Designing a minibinder against CheW

The target is CheW from Betaproteobacteria, an adaptor protein that couples chemoreceptors to the kinase CheA in bacterial chemotaxis. The site lies mainly on β-strands, bordered by loops and a short stretch of helix, and it mixes nonpolar and charged side chains.

Target sequence: MTANTIEQASLHEYLAYSLGEEGFAVDILKVREIRGYEPPTRIAGAPAHIRGVIDLRGTIVPIVDMRIHAGFANPKLDDSTVVIILDLGQRMVGMVVDGVSDVMRIGAKDIRPVPEMNGFDADYLTGLATHDGAMLMVVDVAALFRTMAGTAAVAEAA

The starting binder has 64 residues and three helices: SEEEARRARREEYADYGMSEEEREELDRYVEGLDRGEITLEGRREYLKLWVRVLHPRARRRRAQ

Backbone model:
Amino acid sequence: MTANTIEQASLHEYLAYSLGEEGFAVDILKVREIRGYEPPTRIAGAPAHIRGVIDLRGTIVPIVDMRIHAGFANPKLDDSTVVIILDLGQRMVGMVVDGVSDVMRIGAKDIRPVPEMNGFDADYLTGLATHDGAMLMVVDVAALFRTMAGTAAVAEAA
Amino acid sequence: SEEEARRARREEYADYGMSEEEREELDRYVEGLDRGEITLEGRREYLKLWVRVLHPRARRRRAQ
């Protein structure tokens, strides 16, 4: 093992976003673009958290409402509502969130493991970060949407 | 065309209060996405632009 494996920590830049009063952070390398929310084309029979799809310059991108996925009742659609378009390698997904609040570098010393809690097991939460006195849950969006991809893969059976 | 795409984006984003310089930065970023020419620095600047224009205080000042 060589010291060059330690240098990977220099790529820790994040976009902070919110769902209700809770803060989250996503690696900016996973973020393709941000758009204001506009109603997407609905998909008949889709789960409630799937708002629909959009045509993003020739690519069909599913739009997932993270407030509904997280269990919020009747999330508001207003001028603060944004869509974060994610690049997950083989596909793109749009996340609807309540807002974005910062772009920051978070050092490894400021990221702590997710505590083990009774009944809590969310492998897509990879750490807890402190930034300006606020706590952010660090999210591996590829892992998060891999769980949801099971339902999307069934939709592609045609 | 690129001119038509820029005009559509400017109409779509008018409510965010972007300056002409900010709109040009947004256009360059989106055009760079199409060409696969996005640097880490360019992405960071683009995301910071969005954080600023979507900040609740700035949007409340513009909404009324």

All structures and effects on binding described here are computed estimates, and none has been tested by experiment.

Trial 1. The substitutions are R43T/R44K/Y46K, all in binder helix 3. R43 lies against target I28 and hydrogen-bonds to the backbone of target V31, R44 forms a salt bridge with target E13, and Y46 touches target E33 and bonds to the backbone of target I34. The predicted hold on the target is far looser than that of the starting design. No reliable complex emerges, so the loss cannot be traced to one position, although removing neighboring backbone hydrogen bonds together is a plausible cause.

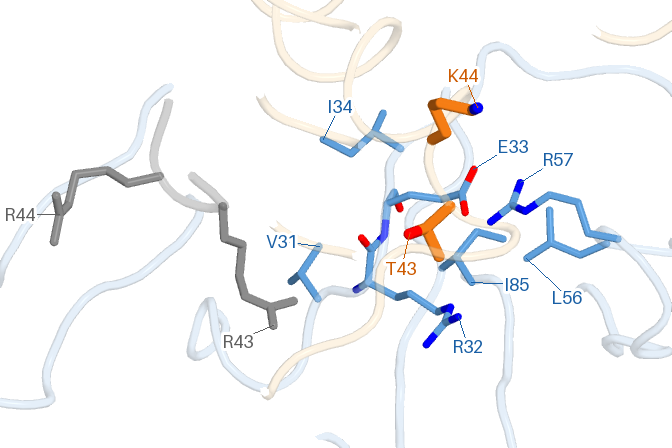
R44K and R43T, laid onto the earlier design's pose near target V31, R32, E33 and I34, with old side chains gray, new ones orange and target residues blue. Each close-up shows one of several predicted models, with close polar atoms joined by dashes; some don't hold up in repeat predictions, and the text doesn't count them.

Trial 2. In Y13F/H55K/P56R, the outgoing Y13 of helix 1 only grazes target I34 and R35, while H55 and P56 of helix 3 make no lasting contact. The modeled interaction gains strength, and this variant becomes the best design so far. F13 rests on target R35, K55 bonds to the backbone of target S101, and binder R57 and R61 reach target D79. R56 stays clear of the target, but replacing a proline may regularize the helix. The three contributions cannot be separated.

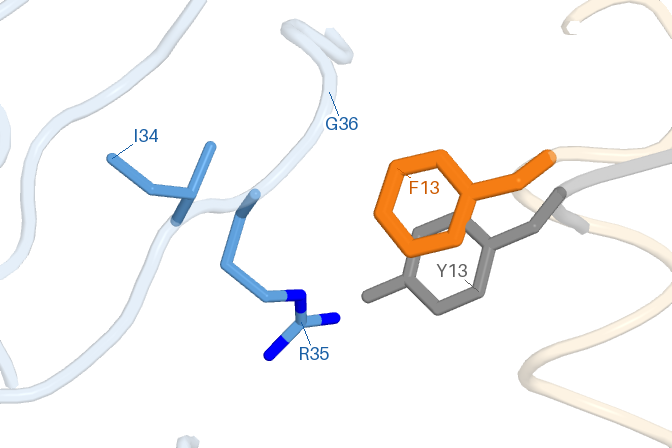
Y13F beside target I34, R35 and G36.

Trial 3. Next comes E2I/V51I/K55H. E2 is away from the interface, V51 touches target S101 and D102, and K55 bonds to the backbone of target S101. This binder is predicted to outperform the best design so far and replaces it. I51 extends to target L15 and V100, the restored H55 bonds to the backbone of target V100, and I2 touches nothing on the target. The binder also resettles, pairing its E12 with target R57. Fuller nonpolar packing may help, but no substitution is isolated.

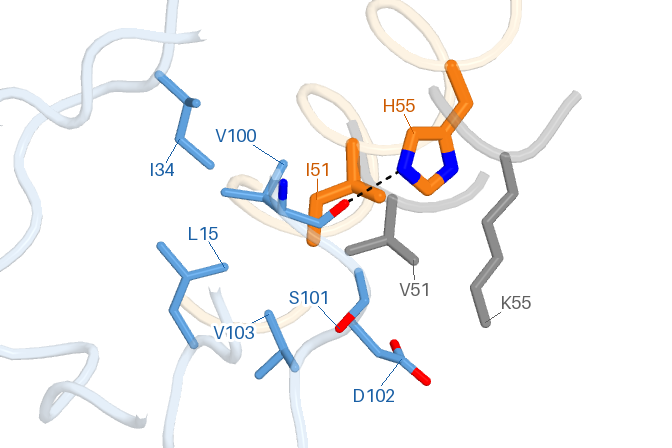
V51I and K55H among target L15, V100, S101 and D102.

Trial 4. R44A/L47V/I51T shortens three side chains in helix 3. R44 pairs with target E13 and touches target V103, L47 meets target I28, V31 and I34, and I51 covers target L15 and V100 through D102. The computed consequence for complex formation is essentially no difference, and the variant is not kept. A44 and T51 merely brush the target, while V47 meets target L15, V31 and V103. Binder R43 adds backbone hydrogen bonds to target I28 and L29, which may compensate.

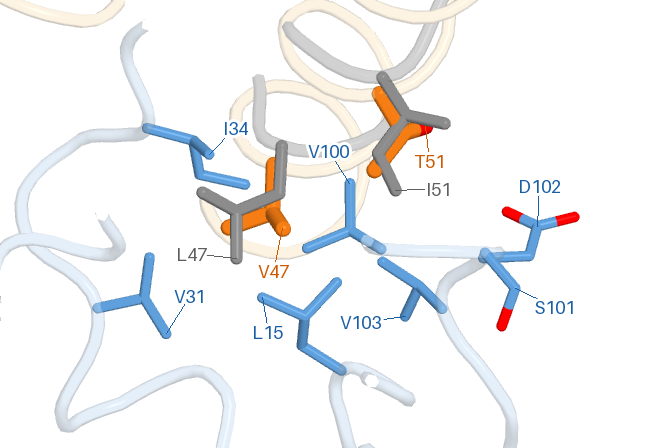
L47V and I51T near target L15, V31, V100 and V103.

Trial 5. L33M/R43L/L47W replaces L33 of helix 2, which touches target R32, along with R43, which bonds to the backbone of target V31, and L47, which sits against target I28, V31 and I34. Compared with the best design so far, predicted binding is much weaker. M33 loses contact and L43 keeps only target I28. W47 spreads onto target R32 and E33, while binder D34 and Y46 lose their bonds to target R32. The large indole may crowd this strand, adding to the cost of the lost arginine.

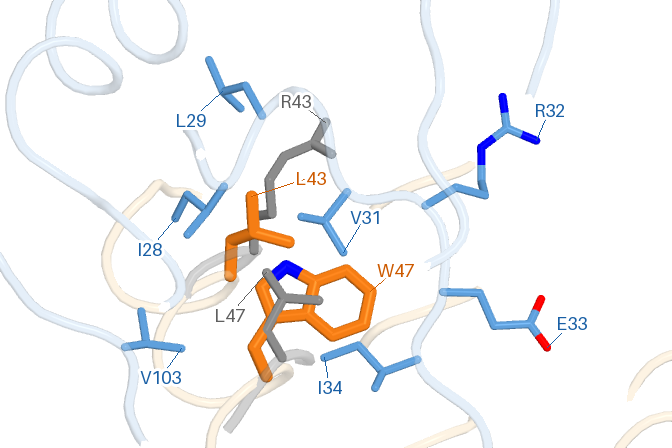
L47W and R43L beside target I28, V31, R32 and I34.

Trial 6. In F13A/L47M/R61E, the old F13 rests on target R35, L47 fills the nonpolar patch around target V31, and R61 forms a salt bridge with target D79. The hold on the target is predicted to be looser. M47 still finds nonpolar partners, but A13 no longer reaches the target and E61 brings a negative charge beside target D79. The binder moves, and its E12 loses its salt bridges to target R35 and R57. Charge repulsion and lost packing probably share the cost.

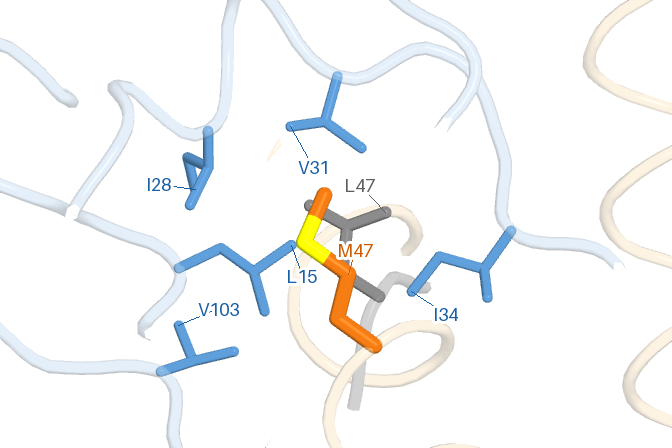
L47M among target L15, I28, V31, I34 and V103.

Trial 7. R43L is now made alone. The arginine lies along target I28 and L29 and hydrogen-bonds to the backbone of target V31. The modeled interaction loses strength against the best design so far. Leucine preserves the nonpolar contacts but cannot make the hydrogen bond, and binder Y46 no longer rests on target R32. Arginine seems to do two jobs here, packing with its hydrocarbon stem while its tip anchors to the backbone.

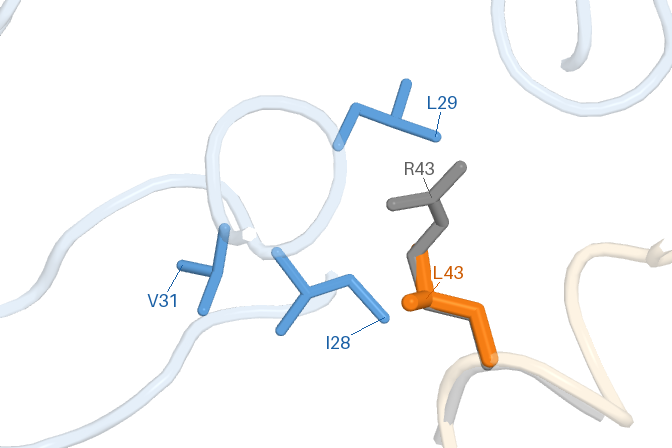
R43L next to target I28, L29 and V31.

Trial 8. L40Y changes a helix 3 leucine nestled among target L11, E13, I28 and L29. The binder bearing it is predicted to underperform the best design so far. Y40 gains a hydrogen bond to the backbone of target E13 but gives up target L11, and binder R43 comes away from target L29. The ring probably fits less well than leucine, and an added hydrogen bond need not repay poorer packing.

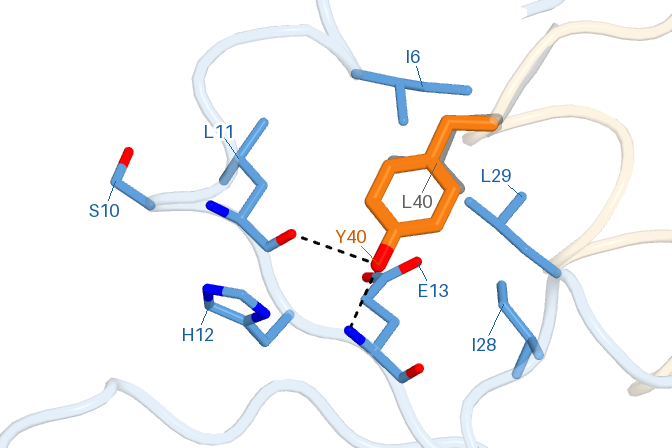
L40Y near target L11, E13, I28 and L29.

Trial 9. F13L/D34Y/L47G alters each helix. F13 contacts target R35, D34 pairs with target R32, and L47 lies against target I28, V31 and I34. The predicted consequence for complex formation is a large loss. The binder cannot be placed with confidence, so its new contacts are unknown. Glycine would leave the nonpolar patch uncovered and tends to destabilize helices, but the other substitutions may also contribute.

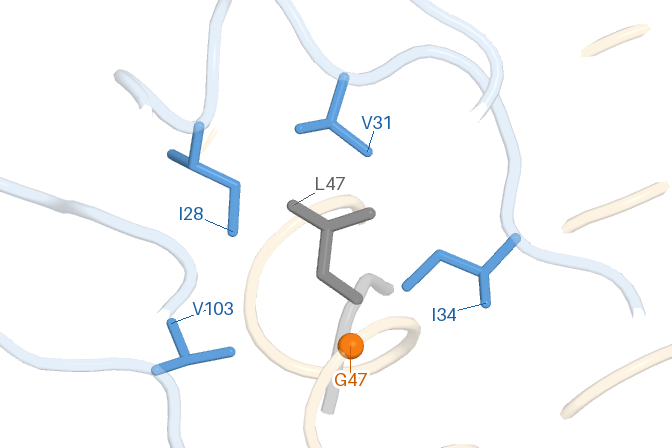
L47G with target I28, V31, I34 and V103.

Trial 10. Y16K replaces a tyrosine, in the loop after helix 1, that hydrogen-bonds to the backbone of target G36. Against the best design so far, computed binding is much weaker. K16 finds no regular partner, the binder changes position, and its E12 loses its salt bridges to target R35 and R57. Binder D34 pairs with target R57 instead. Because this substitution stands alone, it suggests that the tyrosine helps seat this whole edge of the interface.

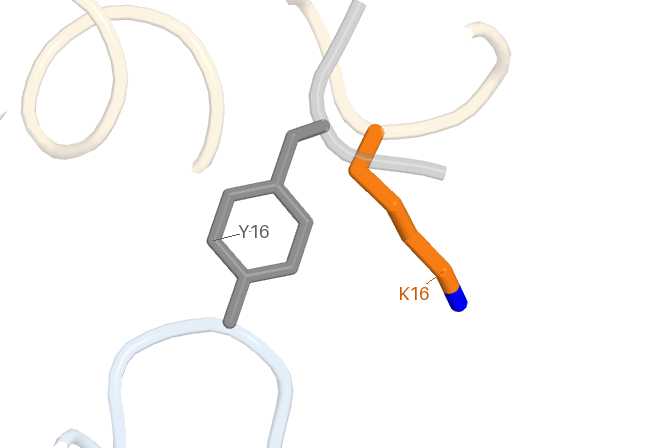
Y16K, with the old binder laid onto the new pose and no target residue close enough to draw.

Trial 11. The substitutions are F13Y/L40E/R44S. F13 rests on target R35, L40 touches target L11, E13, I28 and L29, and R44 pairs with target E13. The expected hold on the target is far looser. Y13 makes only glancing contact, S44 hydrogen-bonds to target E13, and E40 loses the leucine's packing while facing that same glutamate. Since position 44 accepted alanine in trial 4, the acid at 40 is the likelier culprit.

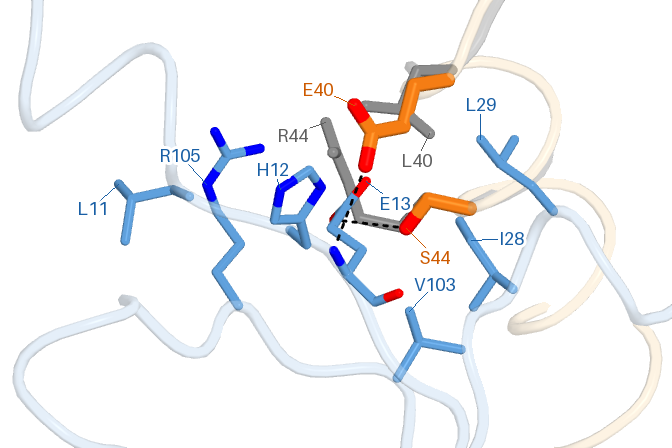
L40E and R44S around target E13, I28, L29 and V103.

Trial 12. E12I/Y16E/L47V removes the salt bridges from E12 to target R35 and R57 and the bond from Y16 to target G36, and trims L47 beside target V31. The modeled interaction loses a great deal of strength, and no dependable binding arrangement is found. Valine at 47 was tolerated in trial 4, so suspicion falls on positions 12 and 16.

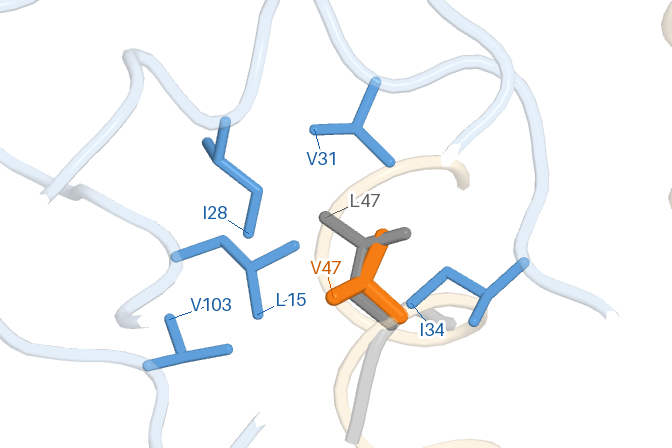
L47V with target L15, I28, V31, I34 and V103.

Trial 13. In L40F/K48V/R62T, the old L40 sits by target L11, I28 and L29, K48 forms a salt bridge with target D102, and R62 touches target D79 and hydrogen-bonds to target S80. This binder is predicted to fall far short of the best design so far. F40 misses target L11, as tyrosine did. V48 retains contact with target V103 but has no charge to offer, and T62 leaves the interface. Losses spread along helix 3 probably add up.

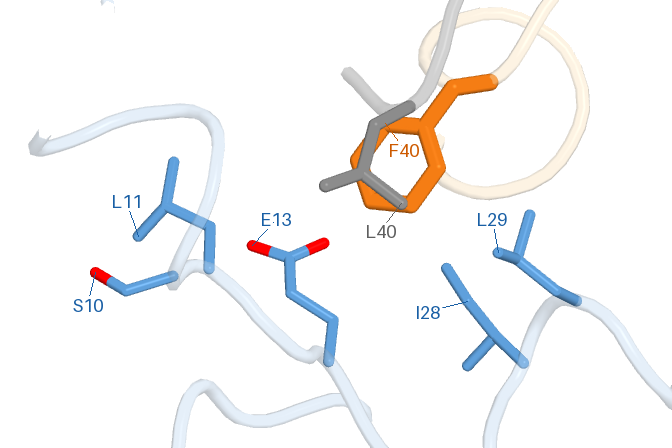
L40F near target L11, E13, I28 and L29.

Trial 14. E12R/D34E/A58G changes E12, the partner of target R35 and R57, D34, the partner of target R32, and A58, which touches target D79. The computed consequence for complex formation is a loss. R12 now faces the like charge of target R35, E34 switches to target R57, and G58 makes no contact. The binder shifts, breaking the bond from its Y16 to target G36. The charge reversal is a reasonable explanation, though it is not tested alone.

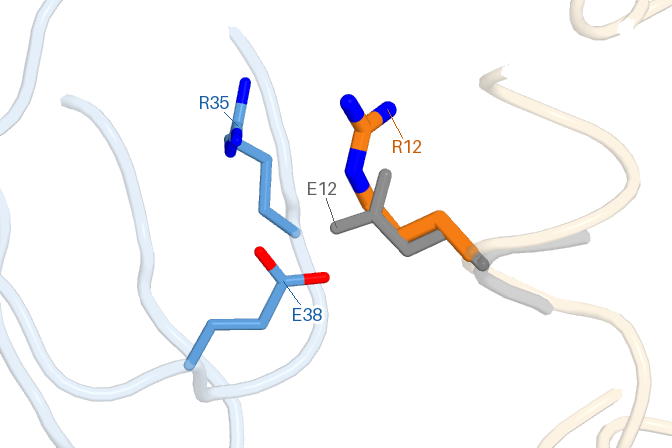
E12R near target R35 and E38, with the old binder laid onto the new pose.

Trial 15. R44I/L54M/R61K replaces R44, paired with target E13, L54, which rests on target I34 and R35, and R61, paired with target D79. Relative to the best design so far, predicted binding is about equivalent, and the variant is not adopted. I44 touches target V103, M54 meets target R35 and V82, and K61 stays against target D79 without a salt bridge. Neither arginine's salt bridge appears essential, perhaps because water competes for exposed charges.

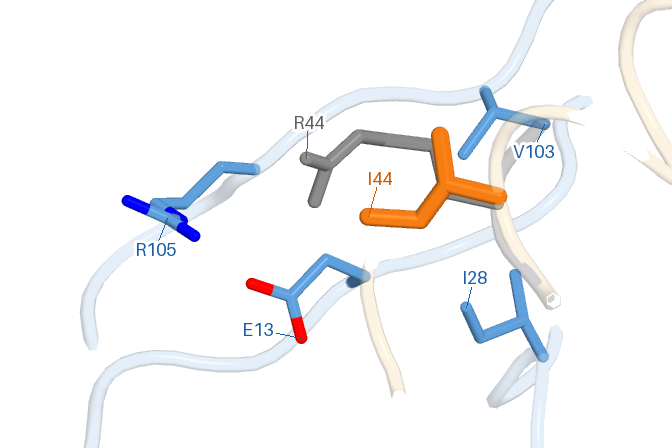
R44I among target E13, I28, V103 and R105.

Trial 16. In R44S/W50K/I51V, R44 again pairs with target E13, W50 covers target E33 and I34, and I51 spans target L15 and V100 through D102. The modeled hold on the target is far looser. S44 hydrogen-bonds to target E13, K50 bonds to the backbone of target I34, and V51 keeps only target V100. Binder F13 also leaves target R35. Smaller residues at 44 and 51 were tolerated in trial 4, which points tentatively to the loss of tryptophan's broad surface.

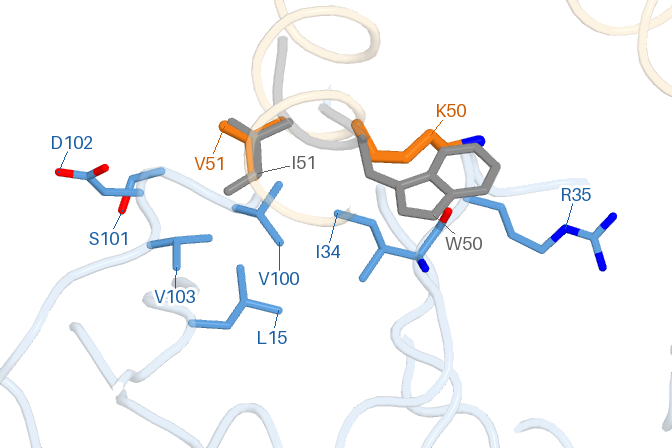
I51V and W50K near target I34, R35 and V100.

Trial 17. G32L replaces a glycine in helix 2 that has no regular contact with the target. The predicted interaction gains strength, and this variant becomes the best design so far. L32 does not engage the target either, so contacts do not explain the result. Leucine favors a helix much more than glycine does and may steady the binder's own fold.

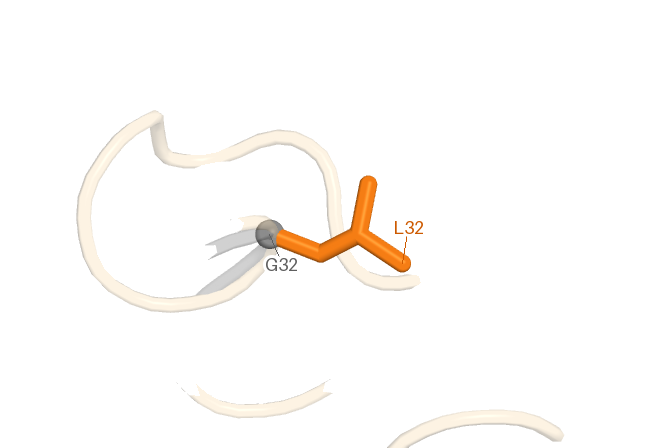
G32L, with no target residue close enough to draw.

Trial 18. Y16K/L33I/A58V changes Y16, bonded to the backbone of target G36, L33, which skims target R32, and A58, which touches target D79. This binder is predicted to perform far worse than the best design so far. I33 contacts target R32 and V58 meets target S80, but K16 has no partner and binder E12 again loses its salt bridges. The resemblance to trial 10 suggests that Y16K could account for the loss.

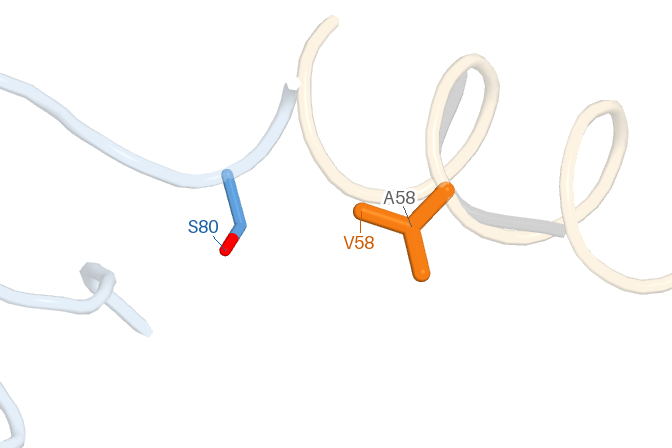
A58V beside target S80, with the old binder laid onto the new pose.

Trial 19. Y16Q/K48E/R61S replaces the binder residues that bond to target G36, D102 and D79, respectively. The expected consequence for complex formation is a large loss. Q16 keeps the backbone hydrogen bond and S61 hydrogen-bonds to target D79, but E48 sets a negative charge against target D102. Binder F13, L47 and I51 also lose some packing. Repulsion at 48 is a likely contributor, and glutamine may be an incomplete stand-in for the tyrosine ring.

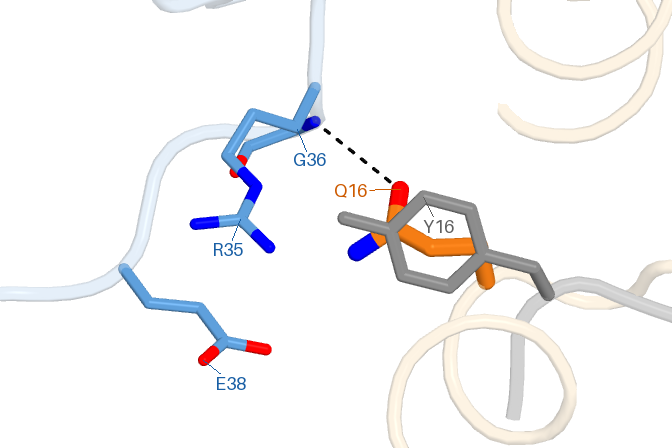
Y16Q near target R35, G36 and E38.

The best design overall comes from trial 17. It carries E2I/Y13F/G32L/V51I/P56R, with position 55 back at its original histidine. Its interface is modeled with confidence, and it is predicted to bind far better than the starting design.

Final sequence: SIEEARRARREEFADYGMSEEEREELDRYVELLDRGEITLEGRREYLKLWIRVLHRRARRRRAQ

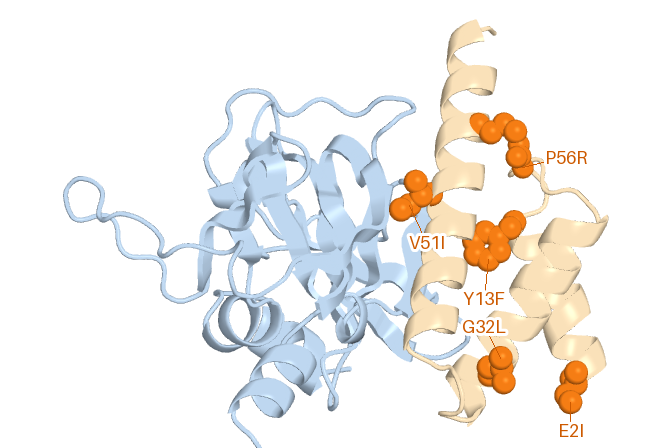
The final complex, with the target pale blue, the binder pale orange and side chains that differ from the start shown as orange spheres.

The predictions favor a binder whose third helix covers the target's nonpolar surface. That means leucine at 40 against target I28 and L29, a medium-sized aliphatic residue at 47 against target V31, and probably tryptophan at 50 over target E33 and I34. Isoleucine at 51 reaches target L15 and V100, though a variant with threonine fares about as well.

The clearest individual preferences are for L40 and for two binder residues that bond to the target's backbone, R43 at target V31 and Y16 at target G36. Evidence from combined substitutions also favors binder F13 on target R35, an acid at 12 facing target R35 and R57, and basic residues at 48, 61 and 62 near target D102 and D79. Positions 44 and 54 appear more forgiving. Away from the interface, leucine is preferred to glycine at 32.

The predictions argue against aromatic rings at 40, leucine at 43 and lysine at 16. With less certainty, they also discourage glycine or tryptophan at 47, arginine at 12, and acids at 40, 48 or 61, where the target already presents a negative charge.